The target was a LytTR family two-component transcriptional regulator from Bacteroidota, or possibly one domain of it: MTPKFRCLLIDDEPPALEVLRTYIATLPTLEVVGECHHALAAFEFLRQHPVDLLFLDIQMPRLLGTEFLKALPNPPRVIFTTAHRDYAVEGFELGAVDYLLKPYSLERFLRAVHKVLDLEHRHTPAHGRKESLHAADERFLYVRADRKMVKVMVDEIQYIESLKDYVKIVTSKQVITKQTITALEEMLPEEDFMRIHRSFIVSVKKIDSYSQHAVFMGKTELPVGPLYKQEIMKRLNKVGVNDATP

The starting design was a 92-residue minibinder: HDNEKEKKEIRREIIELLEEFAENSGGELDPDEAEMLKRILKAGVENENESALQFVAAFLKQLKKSNDGEDEELEEIIDKMEELLEELRALQ

Folding the sequences together gives this model.
Amino acid sequence: MTPKFRCLLIDDEPPALEVLRTYIATLPTLEVVGECHHALAAFEFLRQHPVDLLFLDIQMPRLLGTEFLKALPNPPRVIFTTAHRDYAVEGFELGAVDYLLKPYSLERFLRAVHKVLDLEHRHTPAHGRKESLHAADERFLYVRADRKMVKVMVDEIQYIESLKDYVKIVTSKQVITKQTITALEEMLPEEDFMRIHRSFIVSVKKIDSYSQHAVFMGKTELPVGPLYKQEIMKRLNKVGVNDATP
Amino acid sequence: HDNEKEKKEIRREIIELLEEFAENSGGELDPDEAEMLKRILKAGVENENESALQFVAAFLKQLKKSNDGEDEELEEIIDKMEELLEELRALQ
């Protein structure tokens, strides 16, 4: 079984903690191991217990969550929460995975958590797991399909296609979910996926070649929309046009 | 050698100030908060835990801002403690 991410919730407001508990309960990969109401308790908890993920309120009594984070040795991954958008830039500069402006939806929460799971696949987990031939990094999304939440592995996604009221997520199979392509774009790691057309999102790592008019992935050719050309060229040229071909 | 002796003396001074701090912090911290801060700082100085020392330094800086000069005795204690923490961290 996949080990659970141990979550510490840090917020002095009981309703905020209840939202987090409720949302975390929808995810079998997360476990709440503690709740703290201020920075002193949180620091002491972290000294005594392993934690993989912090949900950290910025506006804590006595000490801002941003200042608290600066003081942590080898901090866990952090998702900041706050009612004040003024702290978003500072949270990003401190390397937080995401920043949740209260009130936030389950979909916004899931997007933040999916970023955490993605980063753990890129960096060795702090769980004492070694680099292993058996333990591949697992980055995934949950999407609603067939009246249940379906796990989709991010590394298996080739592209996403909009089908009017649905989107098709193409892996080795296909998963069709009732969402907008924009909503899925927000759930995907920005560094690994790129919107190339009003109807298509592609995995950047799986592009074989490209032009101003199309992206090529194995046997598949996907059109580049006129409104997307400049950003795509800017981004792909930044990582090196020569690196787009295996 | 000499850094270890100096560190030991600085740690002793911090711990002595900590009791004075606890007696004077009641307007800013409740007793549970003061006791937690004491435990964190003692652990930081005794185990050479840079993160604990950094956390306490950040906490004291914010506490001084919150006090805004109202309790001069508390501010003097905080100032001295911040100075000692800075000296200790420089030696580690």

The site centered on a hydrophobic patch formed by target Leu40, Phe43, Leu63, Phe68 and Ala71, with charged Glu44, Arg47 and Arg62 nearby. The binder's second helix laid Met36 and Leu37 against target Leu40, and Ile40 against target Phe43, while its third helix supplied the rings of Phe55 and Phe59. Salt bridges joined binder Glu33 to target Arg62 and binder Arg39 to target Glu44.

Each mutant carried one or more swaps in the binder, made on the best design so far and compared with it. All structures and binding outcomes here were computed, and none was measured.

## Mutant 1: Ile40Phe, Ser51Tyr, Gln54Thr

Together, Ile40Phe, Ser51Tyr and Gln54Thr were predicted to be highly unfavorable for binding. The original residues had met target Phe43, Pro73 and Ala71, respectively, and the glutamine had also hydrogen-bonded to the backbone of target Lys70. The mutant could not be placed reliably, so crowding by the new rings was only a possible cause.

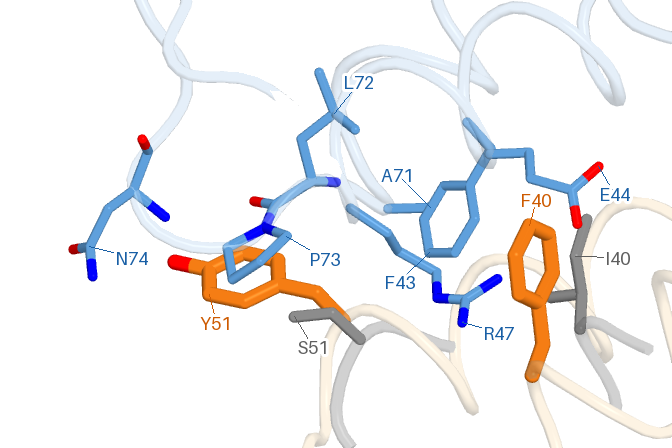
Ser51Tyr and Ile40Phe are overlaid on the earlier pose, with old side chains gray, new ones orange and target residues, including Phe43 and Pro73, blue. Throughout, dashed lines are the polar contacts of just the one model drawn; the discussion ignores those that don't recur across predictions.

## Mutant 2: Ala52Gly, Gln54Glu, Phe55Tyr

The mutant with Ala52Gly, Gln54Glu and Phe55Tyr was predicted to bind far less strongly than the starting design. Binder Ala52 had rested on target Phe43, with binder Phe55 spanning the hydrophobic patch. No dependable complex emerged. Glycine may have loosened the third helix, or the added charge and hydroxyl may have suited this greasy surface poorly.

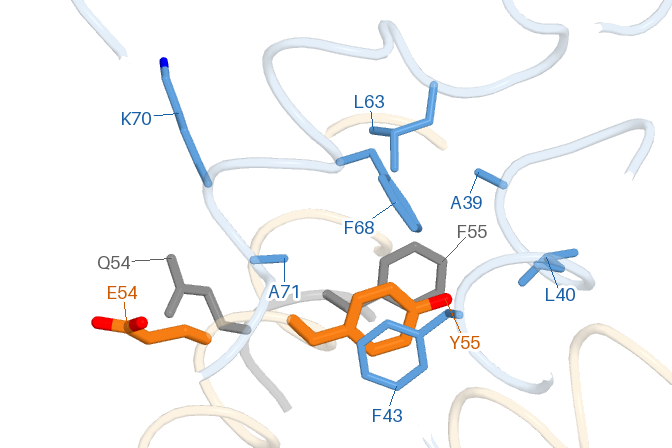
Phe55Tyr and Gln54Glu are overlaid on the earlier pose near target Phe43, Phe68 and Lys70.

## Mutant 3: Leu37Arg, Ala58Leu

Leu37Arg and Ala58Leu were evaluated together, and the computed verdict was strongly unfavorable. Binder Leu37 had lain against target Leu40, while binder Ala58 had only grazed target Leu63. The new binding mode was uncertain, leaving both a misplaced charge and excess bulk as plausible explanations.

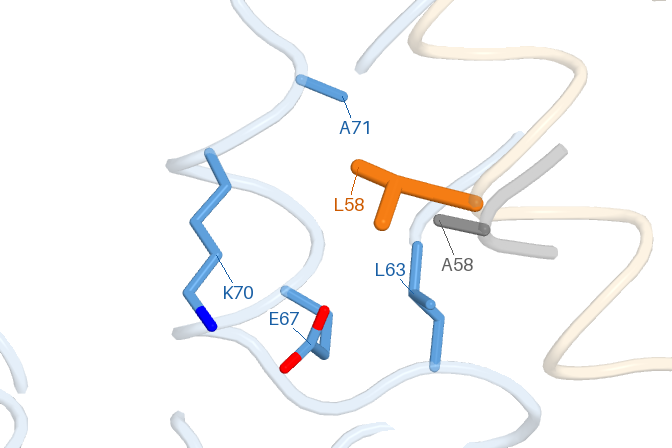
Ala58Leu is overlaid on the earlier pose beside target Leu63, Glu67 and Ala71.

## Mutant 4: Leu29Ile, Phe55Leu, Gln62Arg

Predicted binding with Leu29Ile, Phe55Leu and Gln62Arg trailed far behind that of the starting design. Binder Leu29, in a loop, and Gln62 had both touched target Arg62. No trustworthy structure resulted, but the new arginine might have repelled the target's, and leucine at 55 would probably have covered less of the patch than a ring.

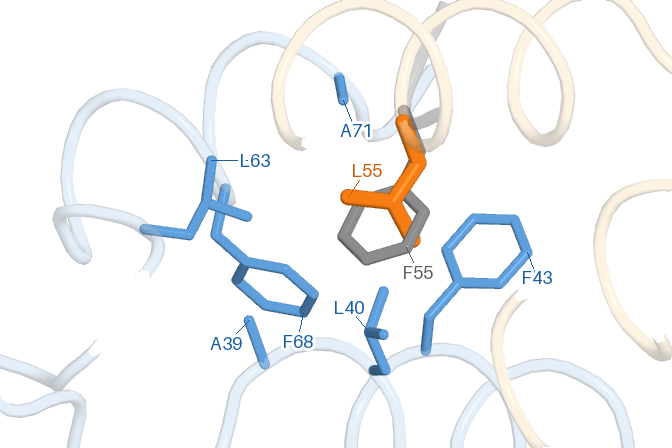
Phe55Leu is shown with target Leu40, Phe43, Leu63 and Phe68.

## Mutant 5: Phe59Tyr

Phe59Tyr was modelled as very unfavorable for binding. The phenylalanine had sat against target Leu40 and Arg62, whereas the mutant found no convincing position on the target. This lone swap added only a hydroxyl, suggesting that the spot lacked either room or a hydrogen-bond partner for it.

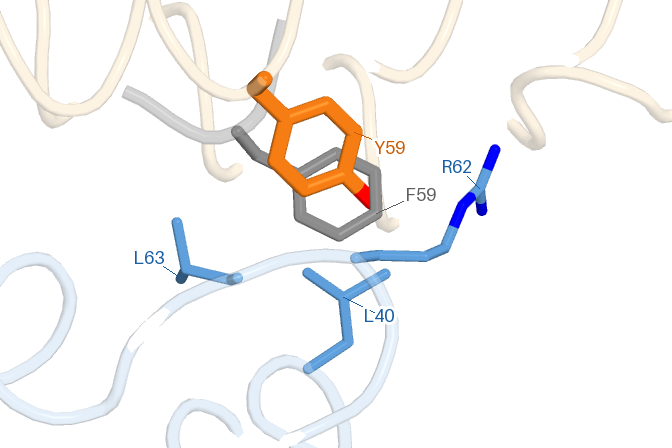
Phe59Tyr is shown with target Leu40, Arg62 and Leu63.

## Mutant 6: Glu33Asp, Ser51Tyr, Ala58Val

With Glu33Asp, Ser51Tyr and Ala58Val, the binder was expected to hold the target much more weakly. Glu33, on the binder's second helix, had touched target Leu40 while pairing with target Arg62. Aspartate may have been too short to do both, or tyrosine too large beside target Pro73. The modelled complex was too uncertain to tell.

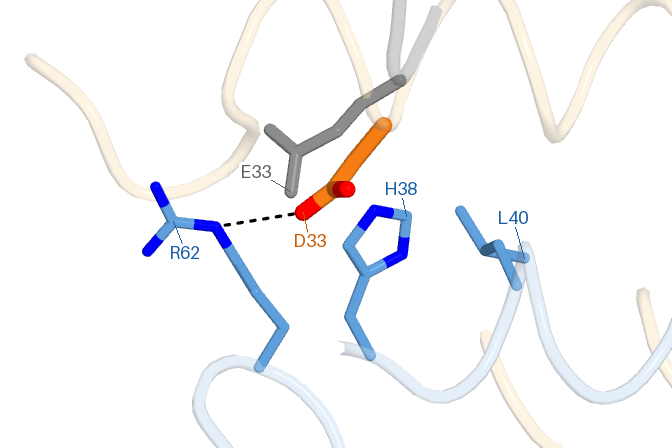
Glu33Asp appears beside target His38, Leu40 and Arg62.

## Mutant 7: Glu28Asp, Ala43Lys

For Glu28Asp with Ala43Lys, the predicted effect on binding was roughly neutral. Binder loop residue 28 kept its hydrogen bond to target Arg62, which used the backbone and so needed no particular side chain. Binder Lys43, like the alanine before it, merely brushed target Arg47. The starting design remained the best so far.

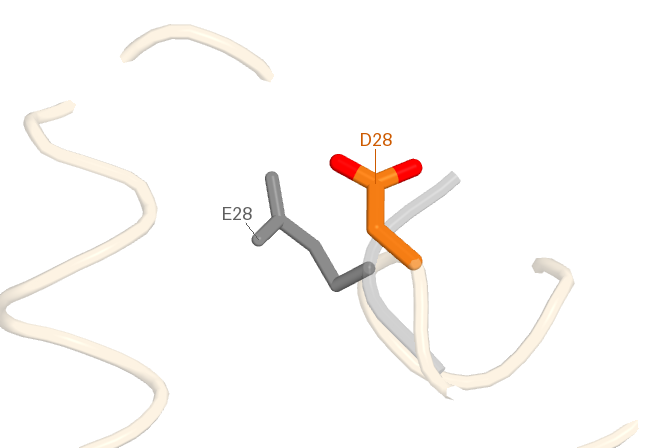
Glu28Asp is shown with no target residue close enough to be drawn.

## Mutant 8: Gln62Ser

Predicted binding by the Gln62Ser mutant surpassed that of the starting design. On the binder's third helix, glutamine had leaned against target Arg62 and Leu63. Serine instead hydrogen-bonded to the backbone of target Arg62, so a short polar side chain apparently fitted this target loop better. The swap was carried forward.

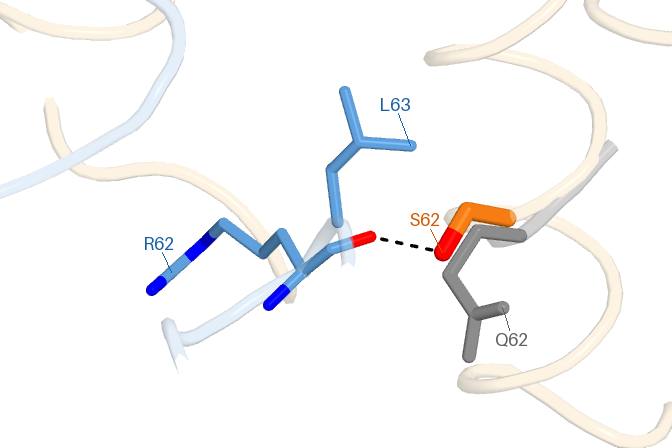
Gln62Ser appears beside target Arg62 and Leu63.

## Mutant 9: Glu33Ser, Ala52Tyr

The pair Glu33Ser and Ala52Tyr was computed to be unfavorable for binding. Serine gave up the salt bridge to target Arg62 and scarcely reached target His38 and Leu40. Tyrosine kept contact with target Phe43 and added Arg47, and binder Glu28 picked up a bridge to target Arg62, but these gains evidently did not compensate.

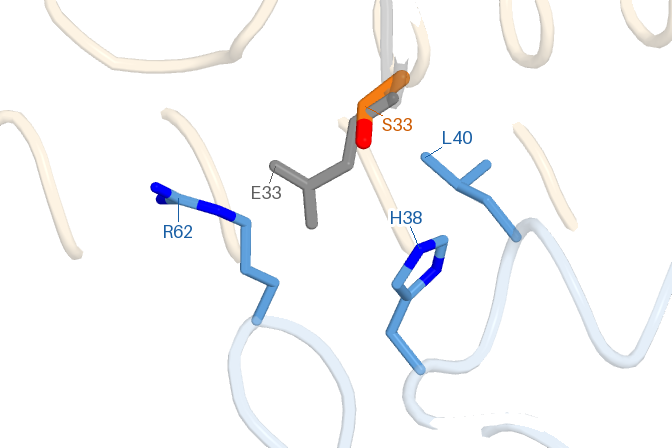
Glu33Ser is shown with target His38, Leu40 and Arg62.

## Mutant 10: Ala52Pro

The Ala52Pro mutant was predicted to bind less strongly than the best design so far. Proline still met target Phe43, but binder Glu33 lost touch with target His38, and binder Phe59 with target Leu63. Its rigid ring may have nudged the third helix and disturbed the fit farther away.

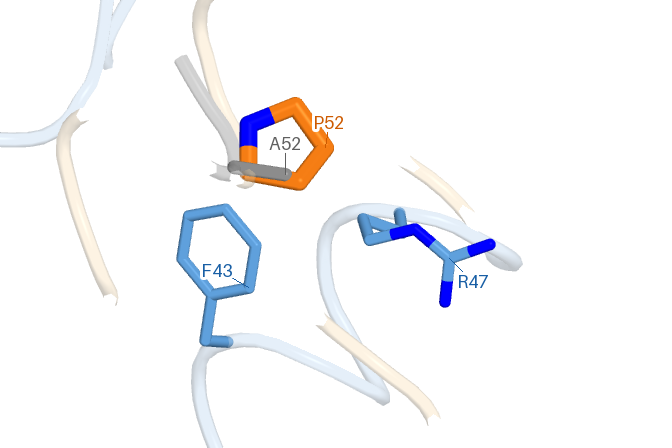
Ala52Pro appears next to target Phe43 and Arg47.

## Mutant 11: Leu37Met

When Leu37Met was evaluated, the prediction was unfavorable. Either side chain reached target Leu40 from the second helix, and binder Met36 even gained contact with target Glu44. The contacts did not explain the decline, although flexible methionine generally costs more to hold still than leucine.

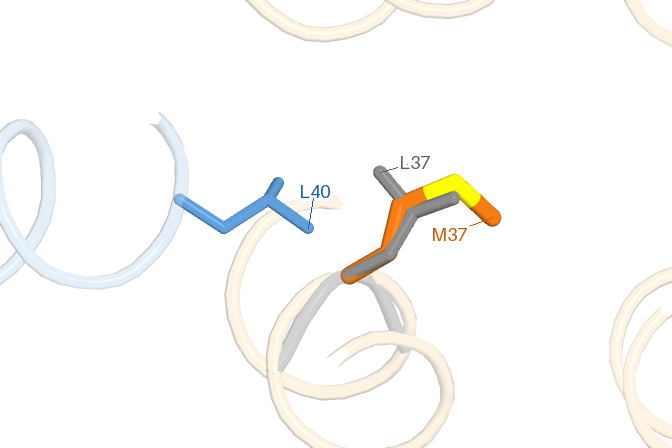
Leu37Met is shown at target Leu40, with the old binder overlaid on the new pose.

## Mutant 12: Glu33Tyr, Leu37Arg, Ala52Leu

Modelled binding with Glu33Tyr, Leu37Arg and Ala52Leu fell far short of the best design so far. The swaps removed the acid paired with target Arg62, put a charge where leucine had met target Leu40 and added bulk near target Phe43. With no reliable placement of the mutant, none could be singled out.

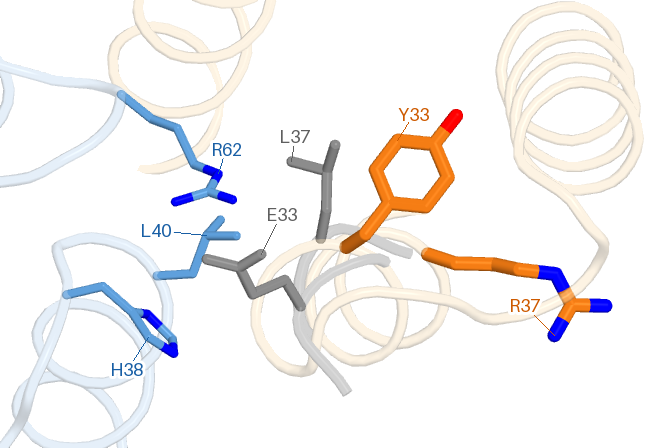
Glu33Tyr and Leu37Arg are overlaid on the earlier pose near target His38, Leu40 and Arg62.

## Mutant 13: Asn49Asp, Ser66Gln

Asn49Asp with Ser66Gln was predicted to be favorable for binding. Neither original residue had made a lasting target contact. Now Asp49, in a binder loop, formed a salt bridge with target Arg47, while the longer Gln66 on the third helix touched target Arg62 and hydrogen-bonded to its backbone. Either extension of the interface could have helped, and both swaps were kept.

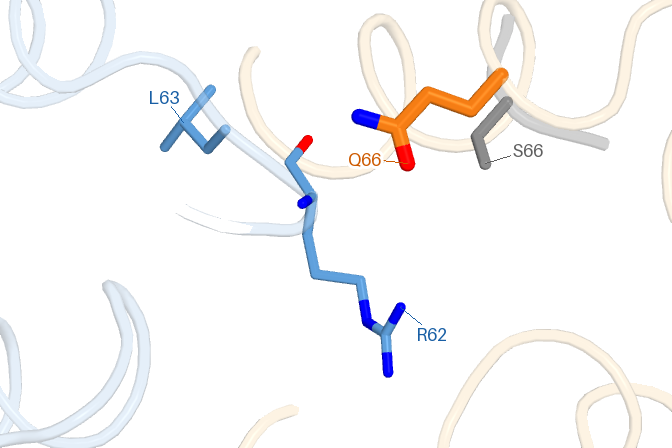
Ser66Gln is shown with target Arg62 and Leu63.

## Mutant 14: Glu28Ile, Ser51Pro, Ala58Val

The mutant carrying Glu28Ile, Ser51Pro and Ala58Val was computed to bind more strongly than the best design so far. Isoleucine preserved the backbone hydrogen bond to target Arg62, and proline preserved the contact with target Pro73. Valine reached target Ala71, where alanine had only skimmed target Leu63, and the binder's own Leu63 settled against target Arg62.

Fuller packing, or proline steadying the start of the third helix, might explain the gain. All three swaps were kept. Ala58Val had also been in mutant 6, a reminder that a group's outcome does not judge each member.

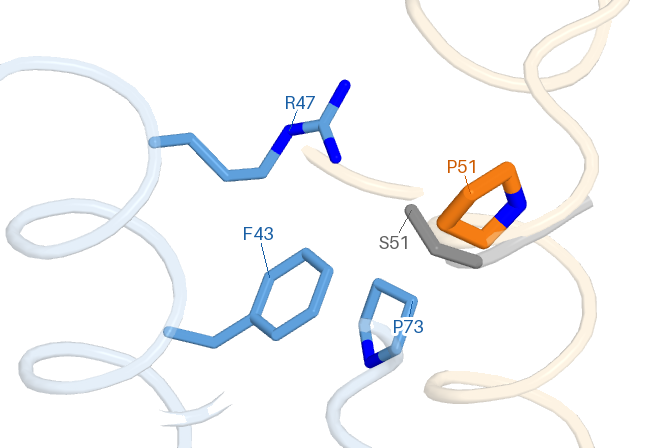
Ser51Pro appears with target Phe43, Arg47 and Pro73.

## Mutant 15: Arg39Gly, Val58Gly, Phe59Ile

The computed verdict on Arg39Gly, Val58Gly and Phe59Ile was strongly unfavorable. The bridge to target Glu44 vanished, contact from position 58 to target Ala71 faded, and isoleucine held target Leu63 but not Leu40 or Arg62. The binder also shifted and lost its Ser62 hydrogen bond. Smaller side chains and glycines within helices could both have undermined the fit.

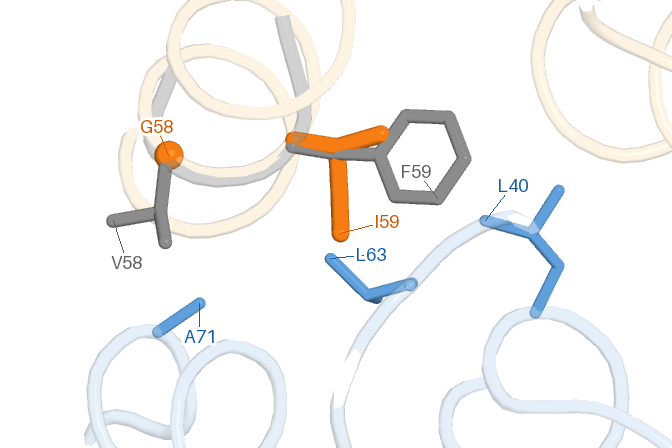
Phe59Ile and Val58Gly are shown near target Leu40, Leu63 and Ala71, with the old binder overlaid on the new pose.

## Mutant 16: Arg39Gln

Predicted binding by the Arg39Gln mutant resembled that of the best design so far, and the swap was not kept. The second helix lost its salt bridge to target Glu44, while binder Met36 traded target His38 for Glu44. The bridge seemed to be worth little, as is common when water competes for the charges.

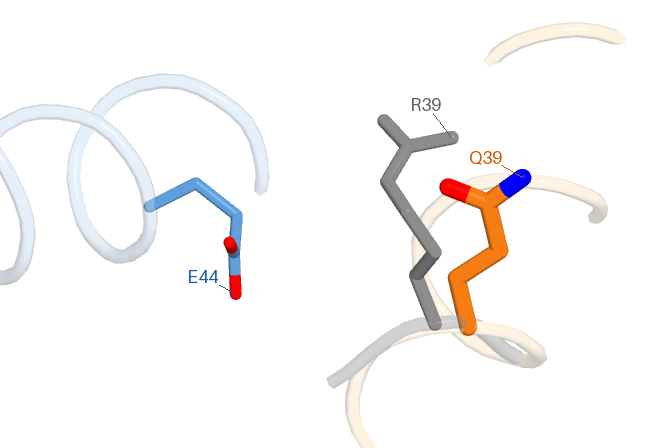
Arg39Gln is shown beside target Glu44.

## Mutant 17: Glu33Ser, Asp49Glu, Phe55Ile

In combination, Glu33Ser, Asp49Glu and Phe55Ile were predicted to be highly unfavorable. Glutamate maintained the bridge to target Arg47, but serine lost the one to target Arg62. Isoleucine retained target Phe43 and Phe68 while giving up Ala39 and Leu40. These losses probably outweighed new links from binder Gly27 and Asp30 to target Arg62.

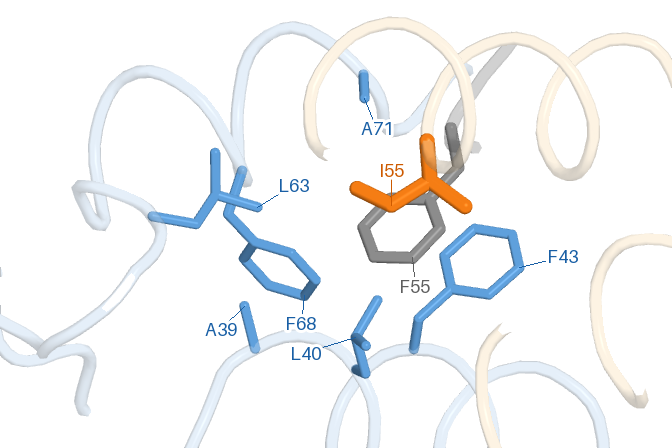
Phe55Ile appears among target Ala39, Leu40, Phe43 and Phe68.

## Mutant 18: Phe59Glu

The Phe59Glu mutant was expected to bind far less strongly than the best design so far. Glutamate kept contact with target Leu40 but lost Arg62 and Leu63, and the backbone hydrogen bond from binder Ile28 disappeared. No salt bridge replaced them, suggesting that this position needed a nonpolar ring despite the arginine nearby.

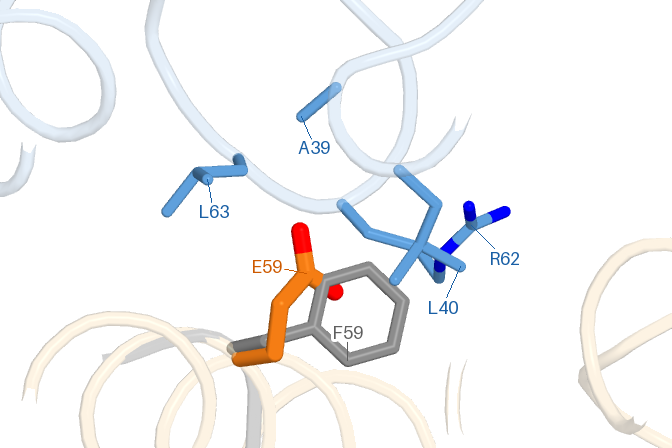
Phe59Glu is shown near target Leu40, Arg62 and Leu63, with the old binder overlaid on the new pose.

## The resulting design

The best design overall was mutant 14: HDNEKEKKEIRREIIELLEEFAENSGGILDPDEAEMLKRILKAGVENEDEPALQFVAVFLKSLKKQNDGEDEELEEIIDKMEELLEELRALQ

It carried Glu28Ile, Asn49Asp, Ser51Pro, Ala58Val, Gln62Ser and Ser66Gln. Its predicted binding was far better than the starting design's, and its interface was modelled with confidence, although the earlier contacts of binder Gln66 were no longer evident.

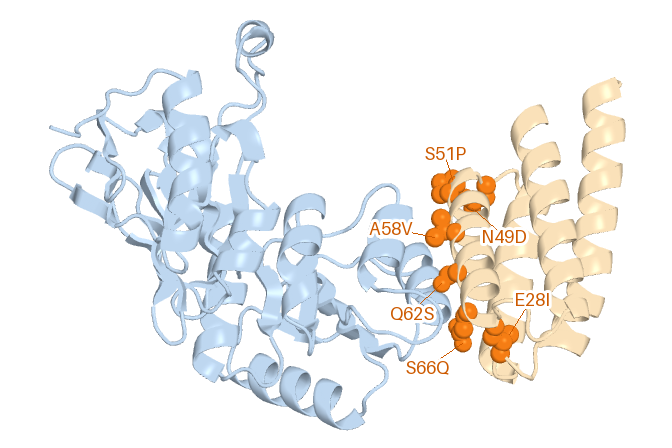
The whole final complex is shown with the target pale blue, the binder pale orange and the changed side chains as orange spheres.

The predictions favored a hydrophobic center, with binder Phe55 and Phe59 covering the patch around target Leu40 and Phe43, supported by binder Leu37 and a small Ala52. Single swaps backed the choices at 37, 52 and 59, whereas the case for Phe55 rested on its contacts and on combined swaps.

Around that center, they favored engaging target Arg62 through a salt bridge from binder Glu33 and a hydrogen bond to its backbone from a short Ser62, the only gain traced to a single swap. An acid at binder position 49 facing target Arg47, proline at 51 and valine at 58 were favored as members of groups. The side chains at binder positions 28 and 39 appeared more tolerant.

The predictions argued against a hydroxyl or an acid at binder position 59, proline at 52 and methionine at 37. They also disfavored every combination that replaced Glu33 or Phe55, put arginine at 37 or tyrosine at 51, or introduced glycine into the contacting helices.